User: How can an antibody cover exposed leucines while accommodating the acidic and basic side chains around them? That is the problem at this site on an HTH arsR-type domain-containing protein from Lachnospiraceae.

Target: MDDKAMLNQFAACRKLLSALGDETRQMIITVLASADCKEGMRVGEITERTHLSRPAVSHHLKILLDTEVIGLRRQATMNFYYLELGGAWGELVTLVNHIEELRKICECEEE

Starting Fv: VH: EVQLQQSGPVLVKPGASVKISCKASGYDFEDYSMHWVRQSNGKSLEWIGRIYPEHDVPSYKHNFKDKASLTVDKSSSTAYMELHSLTSEDSAVYYCARDGFDYWGQGTTLTVSS VL: QAVVTQESALTTSPGETVTLTCRSSTGPVTKYNGANWVQEKPDHLFTGLIAGTSNRLPGVPARFSGSLIGDKAALTITGAQTEDEAIYFCALHFSLRYVFGGGTKLTVL

Structure prediction before any mutation:
């Protein structure tokens, strides 16, 4: 019963964990978080602030879009990438809380 | 002038699949997301999904993720929606709309009848 | 799942100011829901009016404005005209997805 629940929690987080498990994507996420996270940032600025090539940034932005970690909005003639802070992060919090419960159980068994 | 030209009306039997096209002109196709929306019985609008043409990345409303498949052909500036496992409840008018919902196609009537 | 609610019908007169509202079942409407307003005229003619809560789209008459009023998004027509008789839909953004309201039939007598 508990093992099925935890497995379901991992499955719900699988896309997010895959997206977060890469150092380059962590840098892009950090750069986007330093801006007004809902207004977003153009690809040129992301490239400048991460010091990555444009093709490398574009590759990782596609993965972040596909995993729904970020969104893309057009305003006037410019495209802005922004952090999507709904849904998936709540699933991660749920998983982390479950792991914390296990940690407390293991600590109580000491002594 | 921005135009979204959709493919013509479709009559199919339950269980079939159909592919609706939306040809864009008058703007840079890769610069705008393309949305798909349906209108049942001439009343309510239901958002189906969106595709980012530059990245070829679709997103769907949860209840449509197994019903619809969104693709693009950048070379012809055309967006496509394929609808699967059709039932009579899928009978509606289907629209493509450019991001911001500013310009809409003329609609494609889908009739699913036994 | 979020439900977006609009008035089913409103009646106004030429020259009057009328406000249509758009409410979310999940809580107050914010700028991050990015309300979009769309007009439907006869024969399924859809035209965008407002994007991102308050941004009037190109070619849309200045009498149309979008805002947040209390917990709702609002479309205000200042000095309604007879050609404004139409159905008006709002769409709200929730975590990369959109939900349309049921539409408001505006009658201008």
């Amino acid at each position: 019963m508990d093992d099925k629940a935890m497995l379901n929690q991992f499955a719900a987080c699988r896309k997010l964990l895959s997206a977060l498990g890469d150092e380059t994507r962590q840098m892009i996420i950090t750069v986007l978080a330093s801006a007004d996270c809902k207004e977003g940032m153009r690809v040129g600025e992301i490239t400048e602030r991460t010091h990555l090539s444009r093709p490398a940034v574009s590759h990782h932005l596609k993965i972040l879009l596909d995993t729904e970690v970020i969104g893309l909005r057009r305003q006037a003639t410019m495209n802005f990438y922004y952090l999507e802070l709904g849904g998936a992060w709540g699933e991660l919090v749920t998983l982390v809380n479950h792991i914390e419960e296990l940690r407390k159980i293991c600590e109580c068994e000491e002594e | 002038e921005v135009q979204l030209q959709q493919s013509g009306p479709v009559l199919v039997k339950p269980g079939a699949s159909v592919k609706i096209s939306c040809k864009a002109s008058g703007y840079d196709f890769e610069d705008y997301s393309m949305h798909w929306v349906r209108q049942s019985n001439g009343k309510s609008l239901e958002w189906i999904g969106r595709i980012y043409p530059e990245h070829d990345v679709p997103s769907y409303k949860h209840n449509f993720k197994d019903k619809a498949s969104l693709t693009v052909d950048k070379s012809s500036s055309t967006a496509y929606m394929e609808l699967h496992s059709l039932t009579s409840e899928d009978s509606a008018v289907y629209y493509c709309a450019r991001d911001g919902f500013d310009y809409w196609g003329q609609g494609t009537t889908l009739t699913v009848s036994s | 799942q979020a439900v977006v609610t609009q008035e089913s019908a409103l009646t106004t007169s030429p020259g009057e100011t009328v406000t249509l509202t758009c409410r979310s079942s999940t809580g107050p409407v914010t700028k991050y829901n990015g309300a979009n307003w769309v007009q439907e005229k006869p024969d399924h003619l859809f035209t965008g009016l407002i994007a991102g809560t308050s941004n009037r789209l190109p070619g849309v008459p200045a009498r149309f404005s979008g805002s947040l009023i209390g917990d709702k998004a609002a479309l205000t027509i200042t000095g309604a005209q007879t050609e404004d008789e139409a159905i008006y839909f709002c769409a709200l953004h929730f975590s990369l997805r959109y939900v349309f309201g049921g539409g408001t039939k505006l009658t201008v007598l």

Advisor: Burying nonpolar surface generally helps, while burying an unpaired charge costs energy. All structures and outcomes here are computed, not measured. Numbering runs sequentially along each chain, and the parent is the best design so far.

User: Heavy Asp56 grazes target Lys62, and heavy Val57 rests on target Leu65 and Asp66. Should p.Asp56Glu with p.Val57Tyr go into affinity maturation?

Advisor: No; the pair is predicted to undermine binding. No reliable pose emerges, and the larger side chains may crowd the target helix.

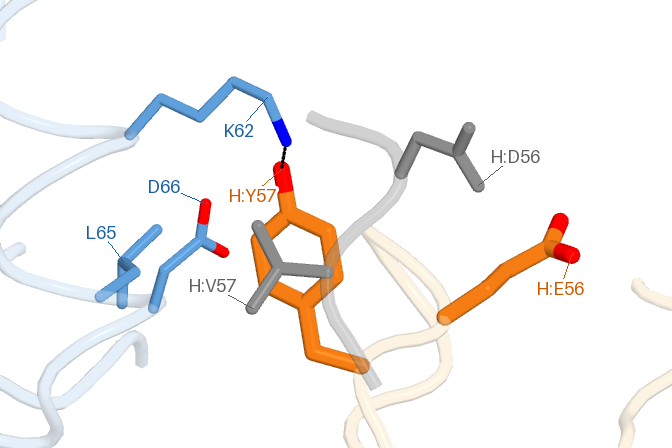
Heavy p.Asp56Glu and p.Val57Tyr near target Lys62, Leu65 and Asp66, with old side chains gray, new ones orange and target residues blue. In every panel, a dashed line is a polar contact in that particular model; the text goes by what most predictions agree on, which may be fewer bonds.

User: Light Tyr32 lies against target Lys38, and light His93 skims target Tyr82 and Glu84. Is p.Tyr32Glu with p.His93Leu predicted to bind more strongly?

Advisor: Yes, and it becomes the parent. Light Glu32 keeps the packing and adds a salt bridge to Lys38, while light Leu93 has no stable contact. Heavy Val57 reaches target Lys62, and heavy Asp31 loses its salt bridge to target Arg74 but gains a backbone hydrogen bond to target Asn79. The new charge pair plausibly helps, though neither mutation is tested alone.

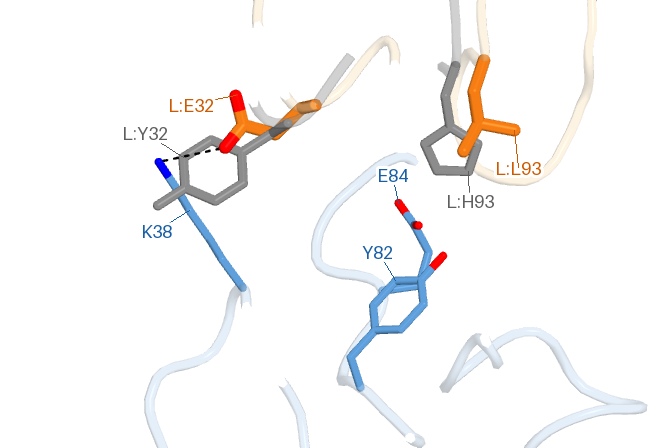
Light p.Tyr32Glu and p.His93Leu with target Lys38, Tyr82 and Glu84.

User: Light Ser95 brushes target Glu84, Gly86 and Gly87; light Arg97 forms a salt bridge with target Glu68. Which way does p.Ser95Met with p.Arg97Ser shift affinity?

Advisor: Sharply downward, by prediction, with no dependable pose. Serine cannot supply arginine's charge, which may leave Glu68 unpaired.

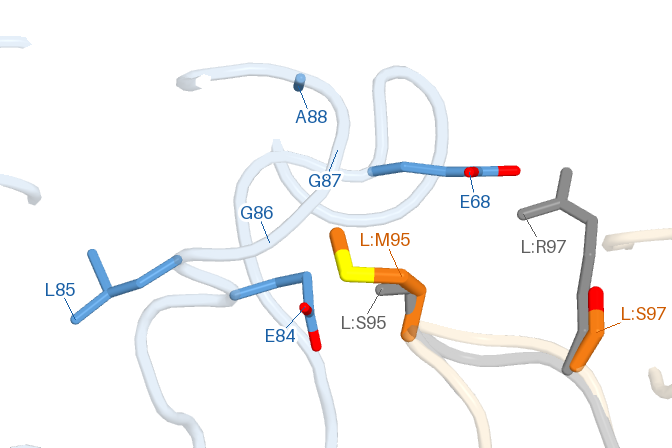
Light p.Ser95Met and p.Arg97Ser overlaid on the earlier pose, near target Glu68, Glu84 and Gly86.

User: Heavy Pro53 has no stable contact. Heavy His55 packs against target Lys62 and Leu65, hydrogen-bonds to target Tyr81, and shares a backbone hydrogen bond with Lys62. Which binds more tightly, p.Pro53Val with p.His55Phe or the parent?

Advisor: The candidate, by a wide predicted margin, so it takes over. Heavy Phe55 gives up the Tyr81 hydrogen bond, keeps the Lys62 one, and nestles among target Ser58, Leu61, Lys62, Leu65 and Tyr81. Broader packing could help, as could a loop adjustment from heavy Val53, which makes no lasting contact.

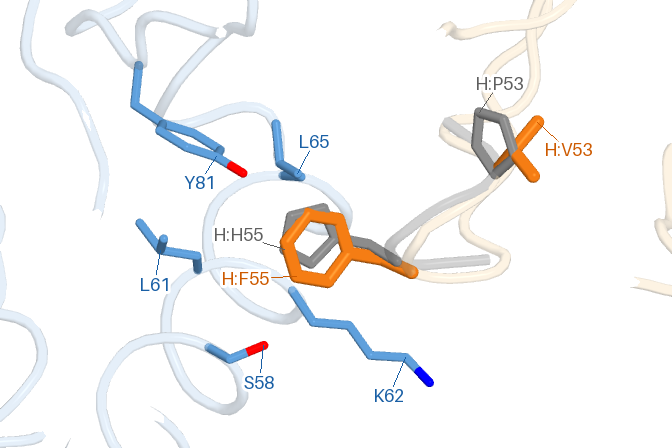
Heavy p.Pro53Val and p.His55Phe with target Ser58, Leu61, Lys62, Leu65 and Tyr81.

User: Heavy Phe55 holds that patch, while heavy Gly100 has no regular partner. True or false: p.Phe55His with p.Gly100Thr would outperform the parent.

Advisor: True in the model, making it the new parent. Heavy His55 regains the Tyr81 hydrogen bond, retains the Lys62 one, and packs against Ser58, Lys62 and Leu65. Heavy Thr100 only grazes target Arg74. Phenylalanine thus seems dispensable; heavy Val53 and Thr100 may shape the loops, but contacts do not explain the gain.

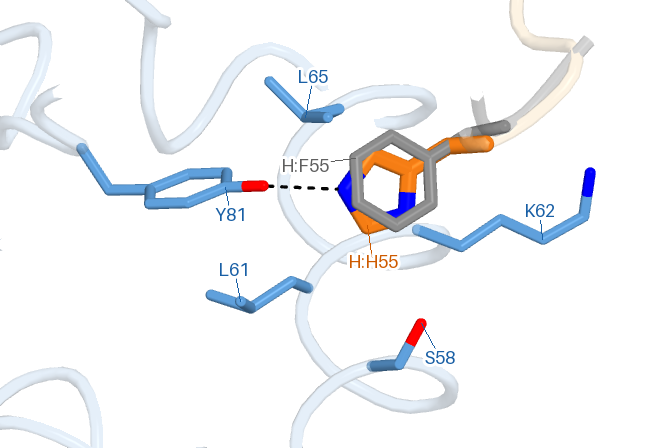
Heavy p.Phe55His with target Ser58, Leu61, Lys62, Leu65 and Tyr81.

User: Heavy Tyr52 covers target Leu65 and Leu72, and heavy Val57 meets target Leu65 and Asp66. Should p.Tyr52Phe with p.Val57Gly advance?

Advisor: No; predicted binding falls steeply, without a credible pose. Glycine removes packing and may loosen the loop, though the missing tyrosine hydroxyl could also matter.

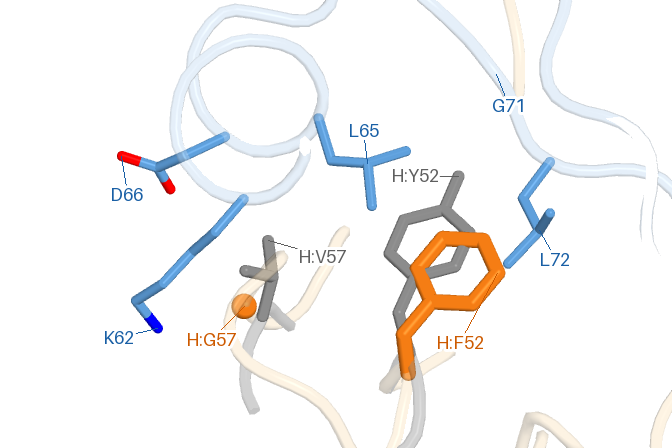
Heavy p.Tyr52Phe and p.Val57Gly overlaid on the earlier pose, near target Leu65, Asp66 and Leu72.

User: Heavy His55 sits by target Lys62 and Tyr81, and light Glu32 pairs with target Lys38. Is heavy p.His55Val with light p.Glu32Asp expected to bind more strongly?

Advisor: No, it is predicted to bind far more weakly, and its placement is uncertain. Both side chains shorten and may fall short of their partners.

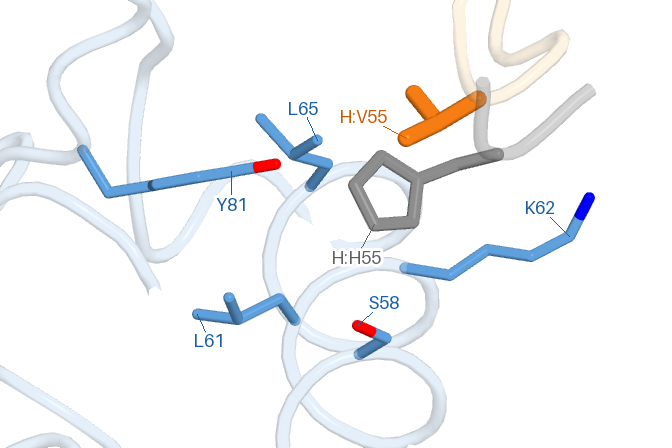
Heavy p.His55Val with target Ser58, Lys62, Leu65 and Tyr81.

User: Heavy Tyr32 packs against and hydrogen-bonds to target Arg74; light Leu96 leans on target Glu68 and Glu84. Predict the affinity shift for heavy p.Tyr32Asp with light p.Leu96Tyr.

Advisor: Affinity likely drops greatly, and no trustworthy pose appears. Aspartate complements arginine's charge but lacks the ring's surface, while tyrosine may be too bulky between the glutamates.

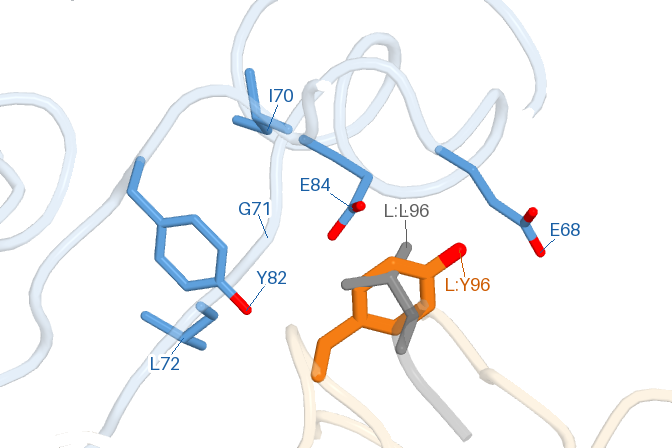
Light p.Leu96Tyr with target Glu68, Tyr82 and Glu84.

User: Heavy His55 hydrogen-bonds to target Tyr81, and heavy Asp99 just reaches target Arg74. Compare p.His55Tyr plus p.Asp99Gln with the parent: which binds more tightly?

Advisor: The parent, by far, in the predictions; the candidate has no settled pose. Phenylalanine fits at heavy position 55, so a ring alone is an unlikely culprit. The added hydroxyl or lost negative charge might be responsible.

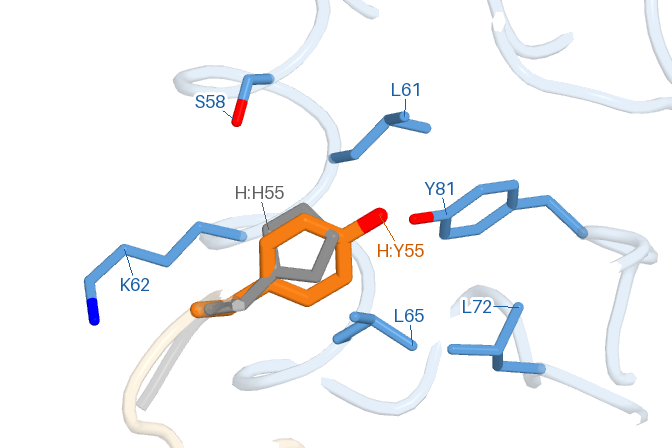
Heavy p.His55Tyr overlaid on the earlier pose, near target Leu61, Lys62, Leu65 and Tyr81.

User: Heavy His55 also contacts target Lys62 and Leu65, and light Glu32 bridges to target Lys38. True or false: heavy p.His55Asp with light p.Glu32Asn would beat the parent.

Advisor: False; it is predicted to do much worse, with no convincing pose. Aspartate would put charge beside a leucine, and asparagine cannot form the salt bridge. Either could hurt.

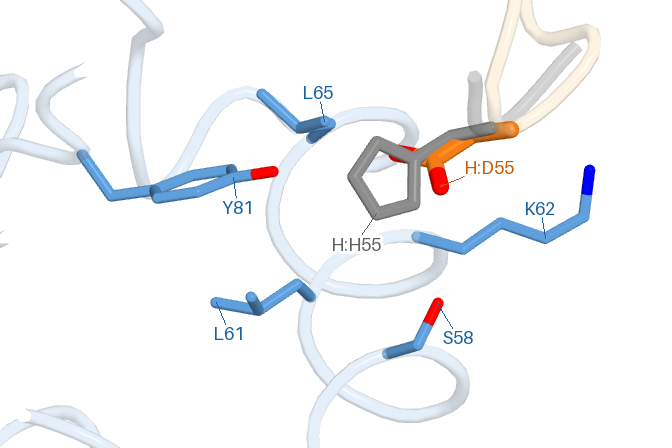
Heavy p.His55Asp overlaid on the earlier pose, near target Lys62, Leu65 and Tyr81.

User: Heavy Ser59 skims target Glu68, and light Leu96 presses against target Glu68 and Glu84. Should heavy p.Ser59Gly with light p.Leu96Ser go forward?

Advisor: No; modelled binding suffers badly. Light Ser96 hydrogen-bonds to target Tyr82 and Glu84, including a backbone bond with Glu84. However, heavy Gly59 makes no stable contact, and heavy His55 stops packing against target Ser58. New hydrogen bonds must displace water, so they may not repay the lost packing.

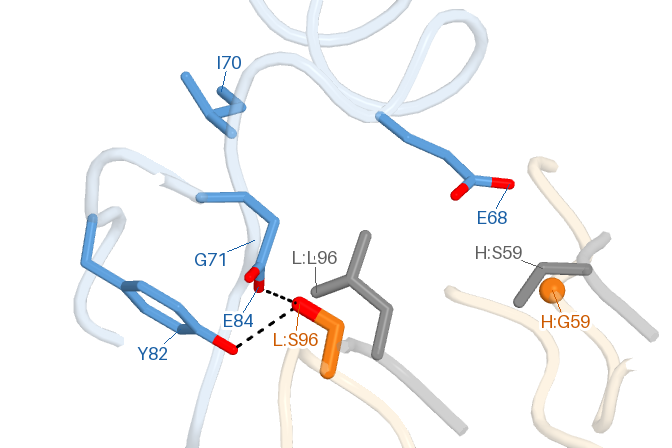
Light p.Leu96Ser and heavy p.Ser59Gly with target Glu68, Tyr82 and Glu84.

User: Light Ser95 brushes target Glu84 and Gly86, and light Arg97 pairs with target Glu68. Is p.Ser95Arg with p.Arg97His predicted to bind more strongly?

Advisor: No, much more weakly in the model. Light Arg95 lies against Glu84 and Gly86 and makes a backbone hydrogen bond with target Tyr82, while heavy His55 adds packing against target Tyr81. But light His97 hardly reaches Glu68, suggesting that a nearby arginine cannot replace the salt bridge.

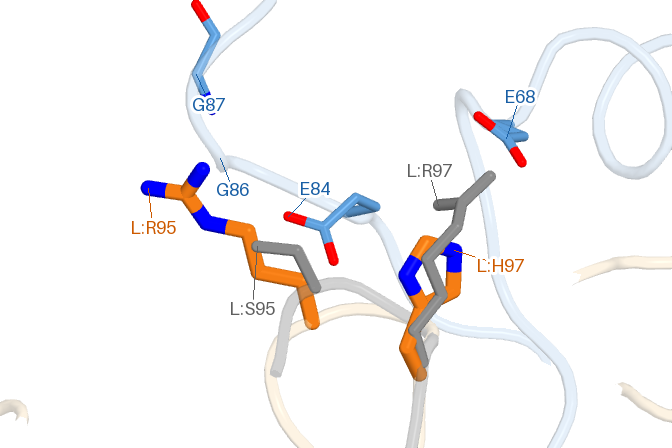
Light p.Ser95Arg and p.Arg97His with target Glu68, Glu84 and Gly86.

User: Heavy Tyr52 rests on target Leu65 and Leu72; light Leu93 grazes target Tyr82. Where does heavy p.Tyr52Lys with light p.Leu93Phe take affinity?

Advisor: Far downward, as computed, and the pose is unresolved. Lysine's charge probably suits the leucines poorly, though phenylalanine's bulk may contribute.

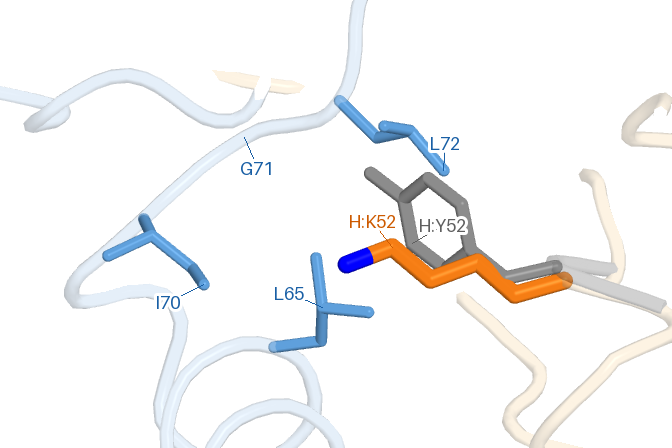
Heavy p.Tyr52Lys overlaid on the earlier pose, near target Leu65 and Leu72.

User: Heavy Val57 contacts target Leu65 and Asp66, and heavy Asp99 skims target Arg74. Which binds more tightly, p.Val57Ile with p.Asp99Gln or the parent?

Advisor: The parent is strongly favored in the predictions, and the candidate lacks a reliable pose. Isoleucine may overfill the space, but both candidates with p.Asp99Gln fare badly, so that aspartate may matter more than its faint contact suggests.

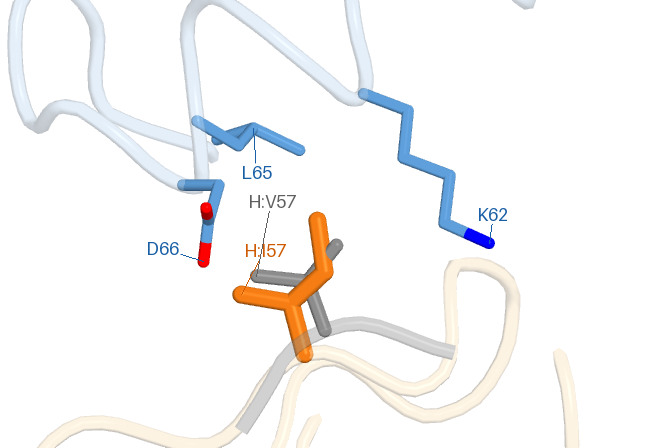
Heavy p.Val57Ile with target Lys62, Leu65 and Asp66.

User: Heavy Glu54 lightly meets target Arg54, Ser58 and Tyr81, and heavy Asp56 brushes target Lys62. True or false: p.Glu54His with p.Asp56Trp would outperform the parent.

Advisor: False; predicted binding is far weaker, with no firm placement. Replacing acids with rings may sacrifice attraction to this basic patch and crowd it.

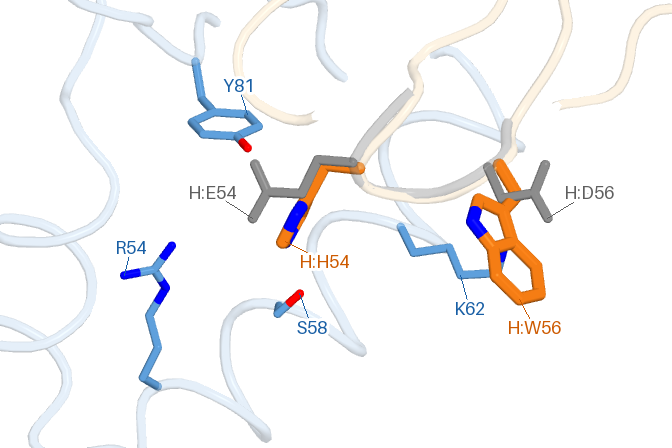
Heavy p.Glu54His and p.Asp56Trp overlaid on the earlier pose, near target Arg54, Ser58, Lys62 and Tyr81.

User: Light Leu93 skirts target Tyr82, and light Arg97 bridges to target Glu68. Should p.Leu93Met with p.Arg97Tyr enter maturation?

Advisor: No; it is predicted to undermine binding severely and yields no dependable pose. Every candidate replacing light Arg97 does badly, consistent with an important salt bridge, although each carries another mutation.

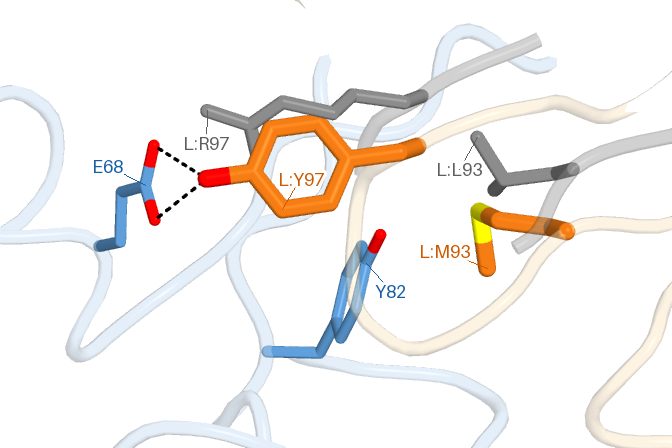
Light p.Leu93Met and p.Arg97Tyr with target Glu68 and Tyr82.

User: Which design comes out best?

Advisor: The one carrying heavy p.Pro53Val and p.Gly100Thr with light p.Tyr32Glu and p.His93Leu. It is predicted to bind far better than the starting Fv, with moderate confidence in its interface.

Final Fv: VH: EVQLQQSGPVLVKPGASVKISCKASGYDFEDYSMHWVRQSNGKSLEWIGRIYVEHDVPSYKHNFKDKASLTVDKSSSTAYMELHSLTSEDSAVYYCARDTFDYWGQGTTLTVSS VL: QAVVTQESALTTSPGETVTLTCRSSTGPVTKENGANWVQEKPDHLFTGLIAGTSNRLPGVPARFSGSLIGDKAALTITGAQTEDEAIYFCALLFSLRYVFGGGTKLTVL

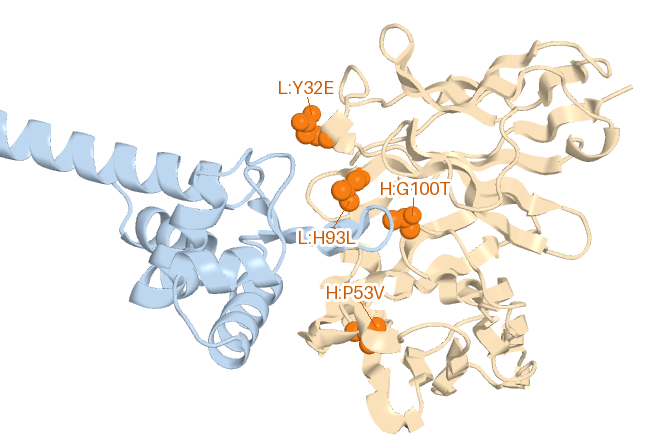
The whole final complex, target pale blue and binder pale orange, with side chains that differ from the start as orange spheres.

User: What does this target want from a binder?

Advisor: The predictions favor nonpolar cover for target Leu65 and Leu72, supplied by aromatic heavy Tyr52 and compact heavy Val57, with histidine or phenylalanine at heavy 55 beside target Lys62 and Tyr81. Heavy Tyr32 offers target Arg74 packing and a hydrogen bond, while heavy Asp31 makes backbone hydrogen bonds with target Arg74 and Asn79. Long charged side chains suit the flanks: light Glu32 for target Lys38, and light Arg97 for target Glu68, with light Leu96 packed between target Glu68 and Glu84.

Because the mutations come in pairs, individual preferences remain inferences. The predictions argue against putting charge beside the leucines, shortening or neutralizing the salt-bridge partners, resizing heavy Val57, removing heavy-chain acids near basic target residues, and trading light Leu96's packing for hydrogen bonds.